# Designing a minibinder for a TrkA family potassium uptake protein

The target was a bacterial TrkA family potassium uptake protein.

Target sequence: MSDRVVKRAAVIGLGRFGRAVARTLSELGVEVLAIDRELRFVEMVKNEVSLAVCVDATQESALEELDVGKVDLLVIGVGELFEENVLITSWAAEAGIPQIITRAGSPLRRRILERVGATRVLFAEQEMGQRLAQSLVRGDTIEFVDLPEGHSLRDIDVPKAFVGKTIGELQLRRRHGLAVLAVRRISLAEGKSERRVFPVPDGDLRFAAGDRLSVIASNEDFARLEP

Starting binder sequence: MKLEFRPDYELRIYKDGEVVMEVILGDKLDYFLENGFSSDTVFEILMIVYLQILDASPDLTKEQRKQILDWLFEVAKEYRRRKEEKQ

This is the structural model for those sequences.
């Protein structure tokens, strides 16, 4: 066991995992603040922890009022509620909590939570198995994400036919249902011998050779796209 | 690094006066609605965009990263608002 100084902890999300963490920390002598929006889960631990409170942890004012930002350790047990997990993790990182431990149901969600500020991200064994199977079949990476309704999000090199044109110009000629979310450009500071600089007017960005695009489209529309 | 948040949920990121990344989300919200994406799916898409921004722009400060994340939460909120109007 780490004997880093953990004197006060908060546990948000009191499902089976969160309750086990809260109880065990309390048994080890840590002051535990246990938080869930459902009273029934709060009731299950209130006699076993220092304080158990029924509040909505996505409300920053509630977390501030409870001094959650002052804990040495925050454990976020709401793995299935990804947006709430990201929100609470981000708040905790901004508050300066030194240890922020959360759960993820996929490797991609782990990466997101780490970049948002989690100091450690755990997997539930069952969730890991389910997400691994989906990843092996669907190929969920940053460069390819399967989406509902036969769509995917893909990170691609700009097609040759797009170079020198804007998104607006291409829509009239290329009615394939491509939704470009972002354009990333080669850094001029990389020391390459050739600079590819296009003016960026007030208005639409003009695609340049070497651009990377984040695109959502149907899989049929991707299949029609010429590299 | 300089950030330019533009109307209709666009973000331009500059390095040394030149645009190195542009994020274009405003008109995509209607695309997401037309294709029936849930709010959870859209939020996950926005977080993937966040990852891509951070990977492409390692020189962003902690404050700039927070500005972008907060902005993406506003986009997610706007999508939820538009879904409620479609009911």
């Amino acid at each position: 066991m780490s004997d880093r100084v953990v004197k006060r902890a908060a546990v948000i999300g009191l499902g089976r995992f969160g309750r086990a963490v809260a109880r065990t920390l309390s048994e080890l002598g840590v002051e535990v603040l246990a938080i869930d929006r459902e009273l029934r889960f709060v009731e299950m631990v209130k006699n076993e922890v220092s304080l158990a409170v029924c509040v909505d942890a996505t409300q920053e004012s509630a977390l501030e009022e409870l001094d959650v930002g002052k804990v040495d350790l925050l454990v976020i047990g709401v793995g299935e509620l990804f947006e709430e997990n990201v929100l609470i993790t981000s708040w905790a990182a901004e508050a300066g909590i030194p240890q922020i431990i959360t759960r993820a149901g996929s490797p991609l969600r782990r990466r997101i939570l780490e970049r948002v500020g989690a100091t450690r991200v755990l997997f539930a064994e069952q969730e890991m198995g389910q997400r691994l199977a989906q990843s092996l079949v669907r190929g969920d990476t940053i460069e390819f994400v399967d989406l509902p309704e036969g769509h995917s999000l893909r990170d691609i090199d700009v097609p040759k036919a797009f170079v020198g044109k804007t998104i607006g110009e291409l829509q009239l000629r290329r009615r394939h249902g491509l939704a470009v979310l972002a354009v990333r450009r080669i850094s001029l500071a990389e020391g390459k011998s050739e600079r590819r600089v296009f003016p960026v007017p007030d208005g639409d960005l003009r695609f340049a050779a070497g651009d990377r695009l984040s695109v959502i489209a149907s899989n049929e529309d991707f299949a029609r796209l010429e590299p | 690094m300089k950030l330019e948040f533009r109307p209709d949920y666009e973000l331009r990121i500059y390095k040394d006066g030149e645009v190195v990344m542009e994020v274009i989300l405003g008109d995509k919200l209607d695309y997401f609605l037309e294709n029936g994406f849930s709010s959870d799916t859209v939020f996950e898409i926005l977080m993937i965009v966040y990852l891509q921004i951070l990977d492409a722009s390692p020189d962003l400060t902690k404050e700039q990263r927070k500005q972008i994340l907060d902005w993406l939460f506003e986009v997610a909120k706007e999508y939820r608002r538009r879904k409620e109007e479609k009911q």

Every structure and outcome here reflects a computer's prediction of the interface, not a laboratory measurement.

## The pairing strand and the helical contacts

The first mutant combined R12L, M21L and F43Y, and the predicted consequence for complex formation was no real difference. In helix 2, Y43 lay against target F82, E83 and V86, as phenylalanine had. L12 lost arginine's hydrogen bond to target G203, and L21, in strand 3, moved from target R184 to P199. The binder shifted, giving up backbone bonds to target V183 and R185 while gaining packing near V200, perhaps an even trade. The starting design remained the current lead.

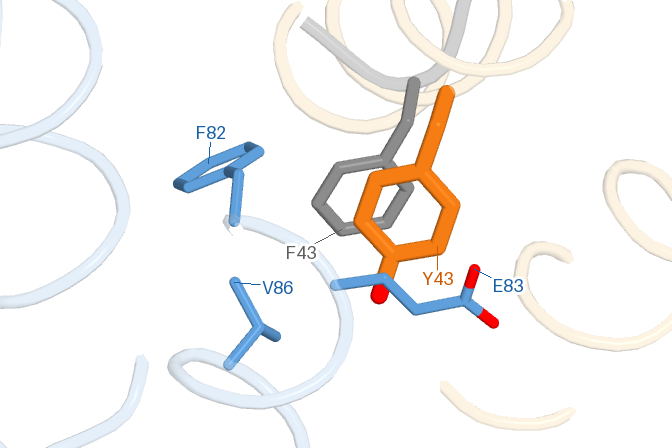
F43Y beside target F82, E83 and V86, with the old side chain gray, the new one orange and target residues blue. Throughout, dashed lines are the polar contacts of just the one model drawn; some don't hold up in repeat predictions, and the text doesn't count them.

With F37L, Q52K and L54K, the predicted interaction was essentially undisturbed. Loop residue 37 traded target L147 and H151 for P148. In helix 2, K52 replaced glutamine's hydrogen bond to target S214 with one to the I142 backbone and added a salt bridge to D155. K54 bonded to the backbone of target R115, a residue leucine had packed against. These mutations were not kept.

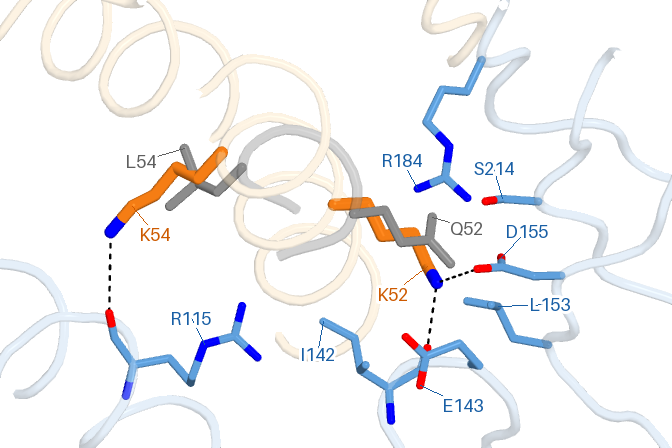
Q52K and L54K near target R115, I142, D155 and S214.

Owing to Y31N, F43V and L51K, the modelled complex weakened sharply, and no reliable binding arrangement emerged. Binder Y31 had hydrogen-bonded to target H151, F43 had covered F82 and V86, and L51 had nestled among R111, I112, R115 and I142. Shrinking the aromatics and placing lysine near arginines could each have hurt, but their effects were not separated.

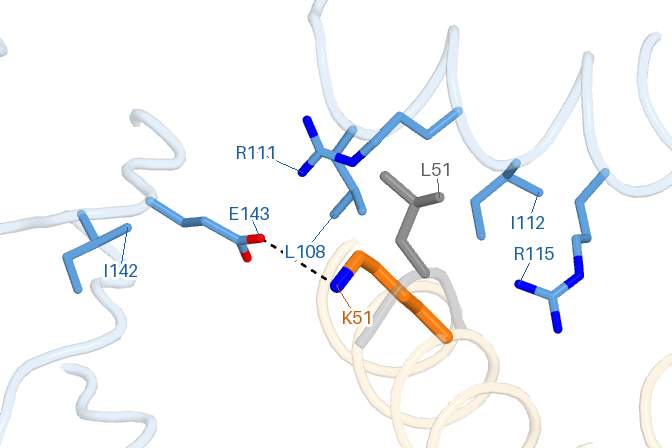
L51K among target R111, I112, R115 and I142.

F73Y, in helix 3, left predicted binding flat against the current lead. Phenylalanine had rested on target V86 and L87; tyrosine rested on E83 and L87 and hydrogen-bonded to the L87 backbone. The binder also shifted, with strand 3 losing its bond to target R185 and finding one to V200. The extra hydroxyl brought no net benefit and was dropped.

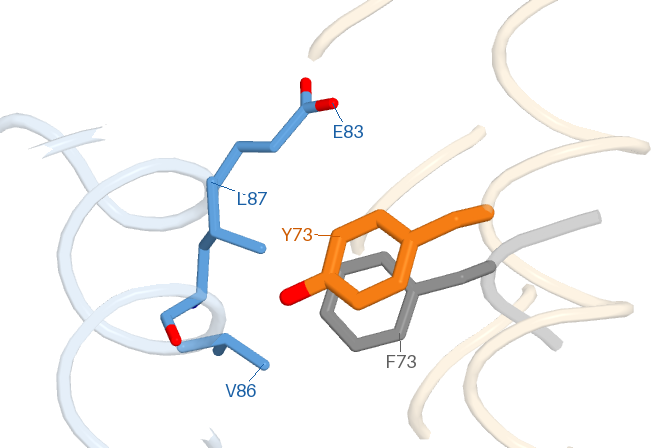
F73Y beside target E83, V86 and L87.

L25M, F43Y and M47L together made no appreciable difference to predicted complex formation. The binder shifted again, and residue 25, in helix 1, moved from target L181 to V200. Y43 kept target F82 and E83 but lost V86. L47 retained methionine's partners, target F82 and I112, suggesting that either hydrophobic side chain could serve there. The current lead stood.

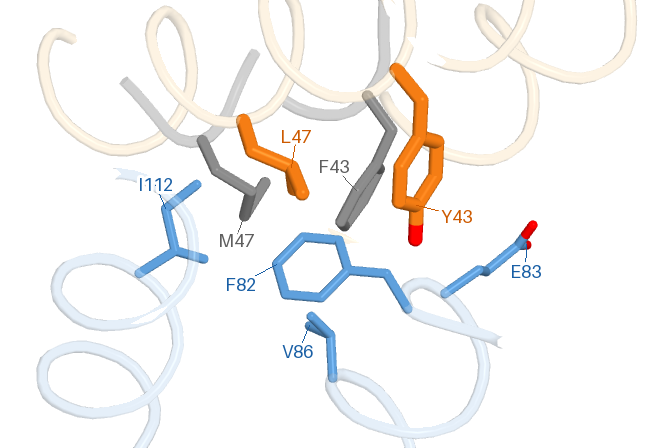
F43Y and M47L beside target F82, E83, V86 and I112.

## Helix 2 and its neighbours

Under Q52M, the predicted interaction held about steady. Methionine touched target S214 but lost glutamine's hydrogen bond to it and the packing against I142. That hydrogen bond therefore seemed dispensable, though methionine offered no reason to keep it.

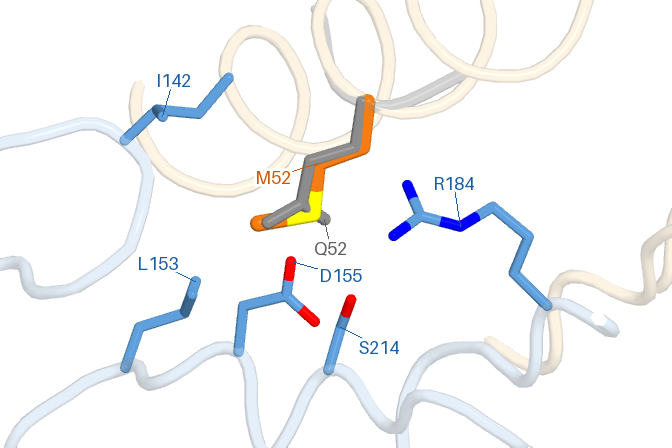
Q52M near target I142, D155 and S214.

Owing to E18N, I45M and M47K, the complex was predicted to weaken greatly, with no dependable placement of the binder. Binder E18, in strand 3, had lacked a stable partner. I45, however, had sat against target L147, L153 and I216, and M47 against F82 and I112. Putting a charge on that greasy surface was a plausible cause, although lysine was not tested alone.

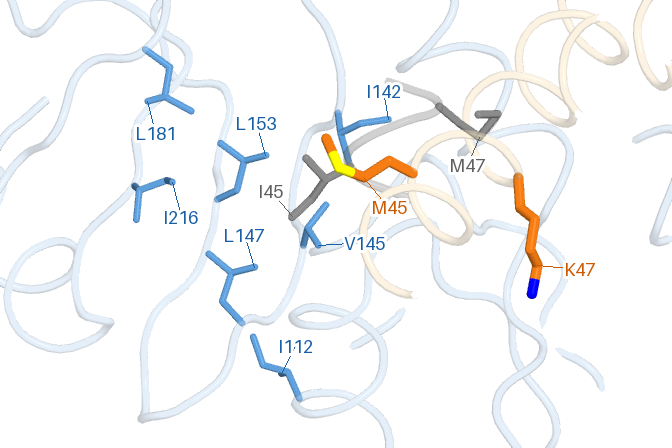
I45M and M47K near target I112, L147, L153 and I216.

A56I on the binder raised predicted binding above the current lead. At the end of helix 2, alanine had touched target R184; isoleucine kept that contact and reached A189. Binder F73 also gained packing against target E83. The larger branched side chain probably covered more surface, including the hydrocarbon stem of the arginine. This mutant became the current lead.

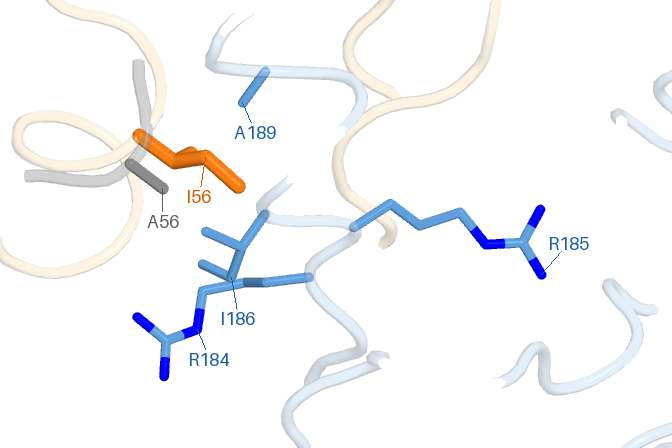
A56I beside target R184 and A189.

The predicted consequence of E18W, Y31M and L51F was a large loss in complex formation, and the binder could not be placed with confidence. Binder E18 had only grazed the target. Methionine could not reproduce the hydrogen bond from Y31 to target H151, and phenylalanine may have crowded the space L51 filled among target I112, R115 and I142. Both mutants altering binder positions 31 and 51 had now fared badly, without showing which position mattered.

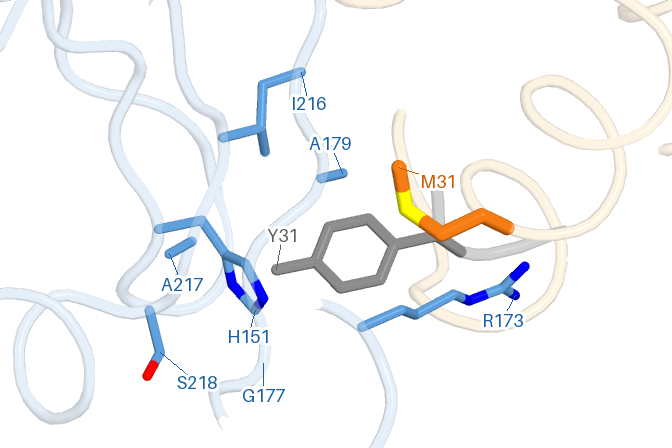
Y31M near target H151, R173, A179 and I216.

Due to L54E alone, the predicted interaction was severely undermined, leaving no trustworthy structure of the complex. Leucine had packed against target R115, and glutamate might have been expected to suit that positive neighbour. The contacts did not explain the result, and the A56I design remained the current lead.

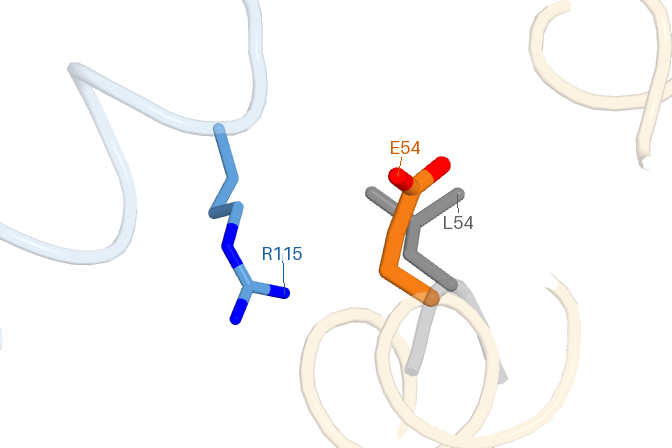
L54E beside target R115.

## Strand 3 and its flanking helices

Owing to M21F, E22A and I24E, the modelled complex weakened, and the mutant was set aside. Binder E22 and I24 had formed backbone hydrogen bonds with target V183 and L181, pairing strand with strand. Both bonds disappeared, as did that between binder V20 and target R185. F21 moved from target R184 to A182 and F198, A22 touched P201, and E24 hardly engaged. Side-chain changes had apparently disrupted a backbone pairing.

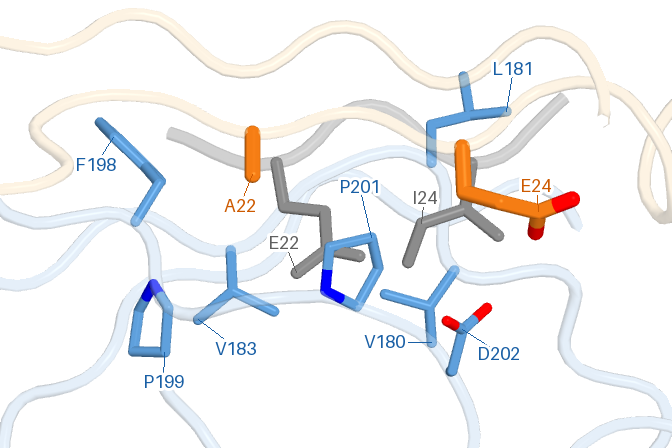
E22A and I24E near target L181, V183, P201 and D202.

F43Y, Q52K and L54E on the binder put predicted binding up on the current lead. Y43 lay against target E83, V86 and L87, exchanging F82 for L87. K52 bonded to the target I142 backbone and formed a salt bridge with D155. E54 paired with target R115, while binder D55 lost its own bridge to that arginine.

Charge matching may have helped, but F43Y and Q52K had appeared in neutral mutants, and L54E alone had done very poorly. The gain belonged to the combination, which joined A56I in the current lead.

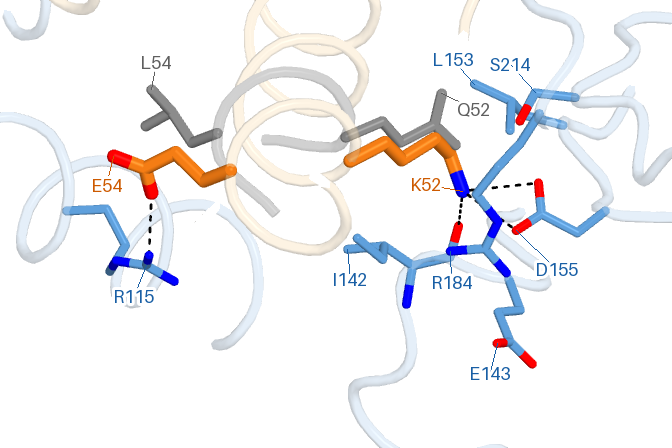
Q52K and L54E near target R115, I142, D155 and S214.

K28F, F32V and N35R, all in helix 1, produced a predicted gain in complex formation. F28 gave up lysine's contacts with target A179 and V180, kept L181 and reached I216, which the smaller V32 now only brushed. R35 lost asparagine's hydrogen bond to target H151. Meanwhile binder D27 and D30 closed on target R173, with D27 forming a salt bridge. The helix may have settled better with its aromatic ring relocated, though no single mutation could be credited. All three entered the current lead.

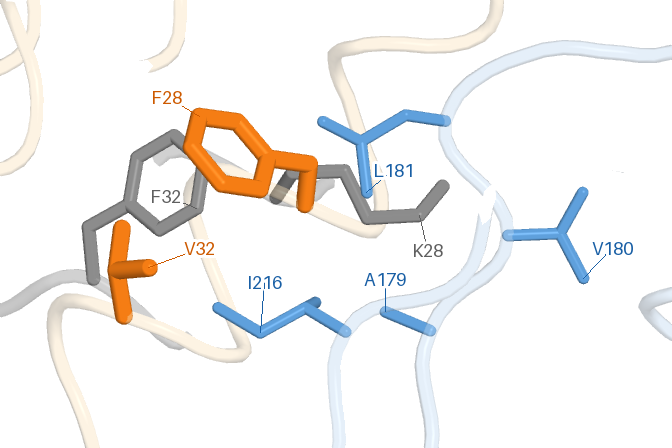
K28F and F32V beside target A179, V180, L181 and I216.

With Y14L, V23L and S57F, the predicted interaction was largely undisturbed. The strand residues L14 and L23 turned glancing contacts into packing against target V200 and A182, respectively. Loop residue 57 found no lasting partner as either serine or phenylalanine. Binder R6 lost a hydrogen bond to target G203, possibly offsetting the new packing, and the mutations were not retained.

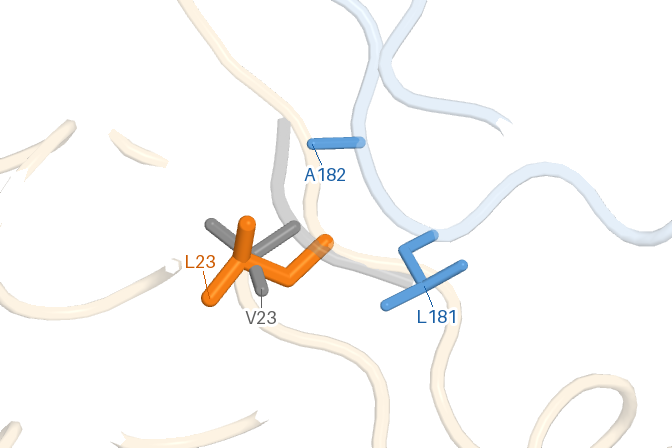
V23L beside target L181 and A182.

## The hydrophobic middle of helix 2

Owing to I45W, the complex was predicted to weaken substantially. Tryptophan kept isoleucine's contact with target L147 and added I216, but binder L25 lost target L181 and binder I48 lost target I142. Binder D40 also came near the like-charged target E83. The bulky ring probably displaced its neighbours, costing more than it added.

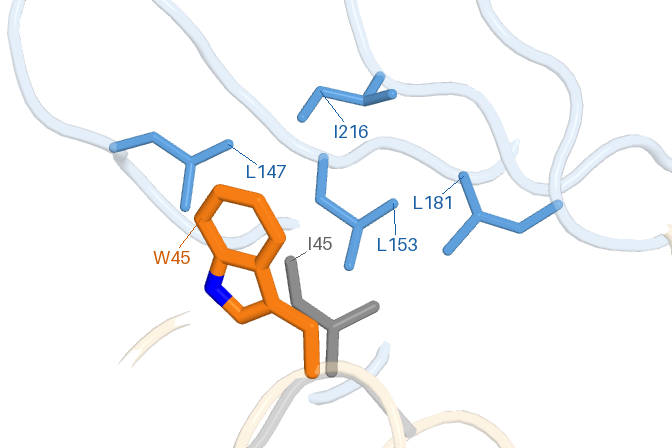
I45W among target L147, L153, L181 and I216.

M21F, I48L and L69F brought predicted binding down from the current lead. F21 extended its contacts from target R184 to A182 and V183, and F69, in helix 3, moved from target V116 to V86 and S90. L48 kept target L108 and V145 but lost I142 and L153, while binder M47 lost target F82. Looser packing along helix 2 was a possible cause, though I48L was not isolated.

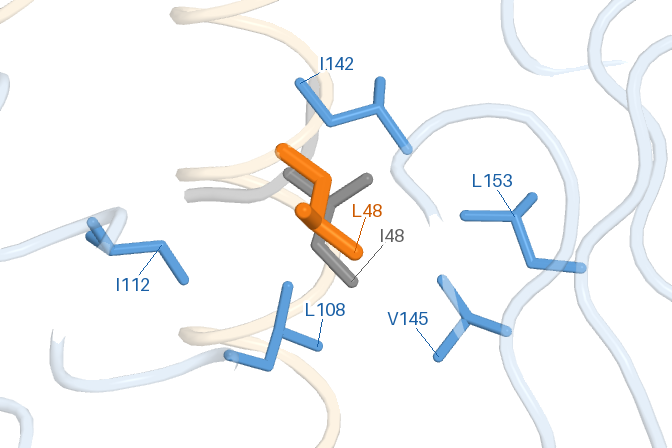
I48L among target L108, I142, V145 and L153.

For I45N, the predicted consequence was a loss in complex formation. Asparagine only skimmed target L147 and L153, whereas isoleucine had packed against L147. Binder I48 and K52 both lost packing against target I142. Taken with the tryptophan result, this suggested that position 45 needed a hydrophobic side chain of moderate size. The current lead was unchanged.

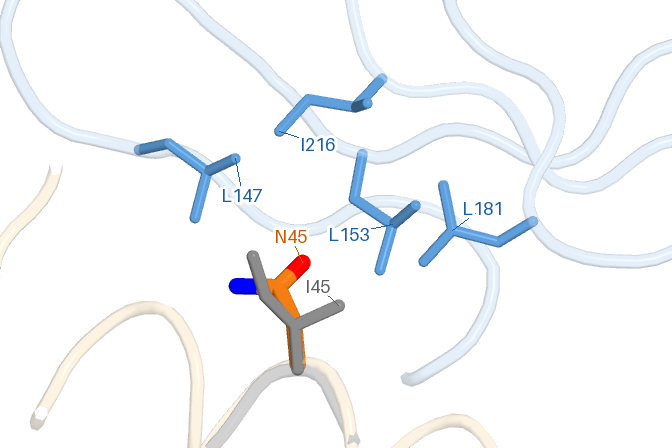
I45N among target L147, L153, L181 and I216.

## What this target wants

The best design carried K28F, F32V, N35R, F43Y, Q52K, L54E and A56I, and its predicted binding was far better than that of the starting design.

Final binder sequence: MKLEFRPDYELRIYKDGEVVMEVILGDFLDYVLERGFSSDTVYEILMIVYLKIEDISPDLTKEQRKQILDWLFEVAKEYRRRKEEKQ

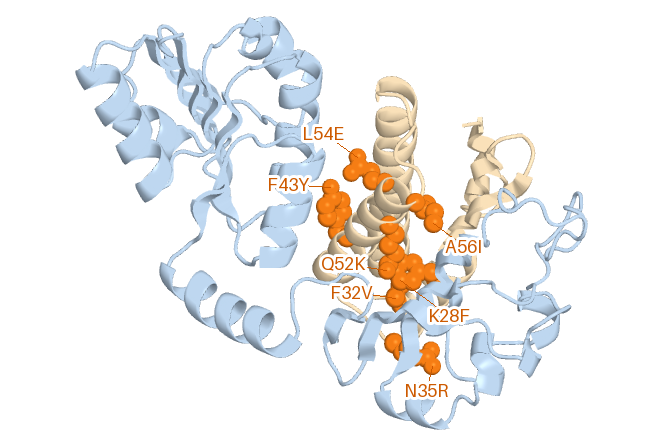
The whole final complex, with the target pale blue, the binder pale orange and side chains that differ from the start as orange spheres.

The predictions favored a hydrophobic face on helix 2, with binder I45, M47, I48 and L51 covering target F82, L108, I112, I142, V145, L147 and L153. Evidence from single mutations supported isoleucine at position 45, over tryptophan or asparagine, and at position 56, over alanine. They also favored keeping binder V20, E22 and I24 paired with the backbone of target R185, V183 and L181.

Aromatic side chains flanked this core: binder F28 against target L181 and I216, Y31 against H151, and Y43 and F73 against the helix bearing V86. Complementary charges completed the modelled interface. Binder K52 met target D155, while acidic binder residues met target arginines: E44 with R109, E54 and D55 with R115, and D27, D30 and E34 with R173.

The predictions disfavored excess bulk or polarity at binder position 45, and L54E without its accompanying mutations. Less certainly, because the changes came in groups, they argued against lysine at binder positions 47 or 51, replacing Y31, and mutations that loosened the strand pairing.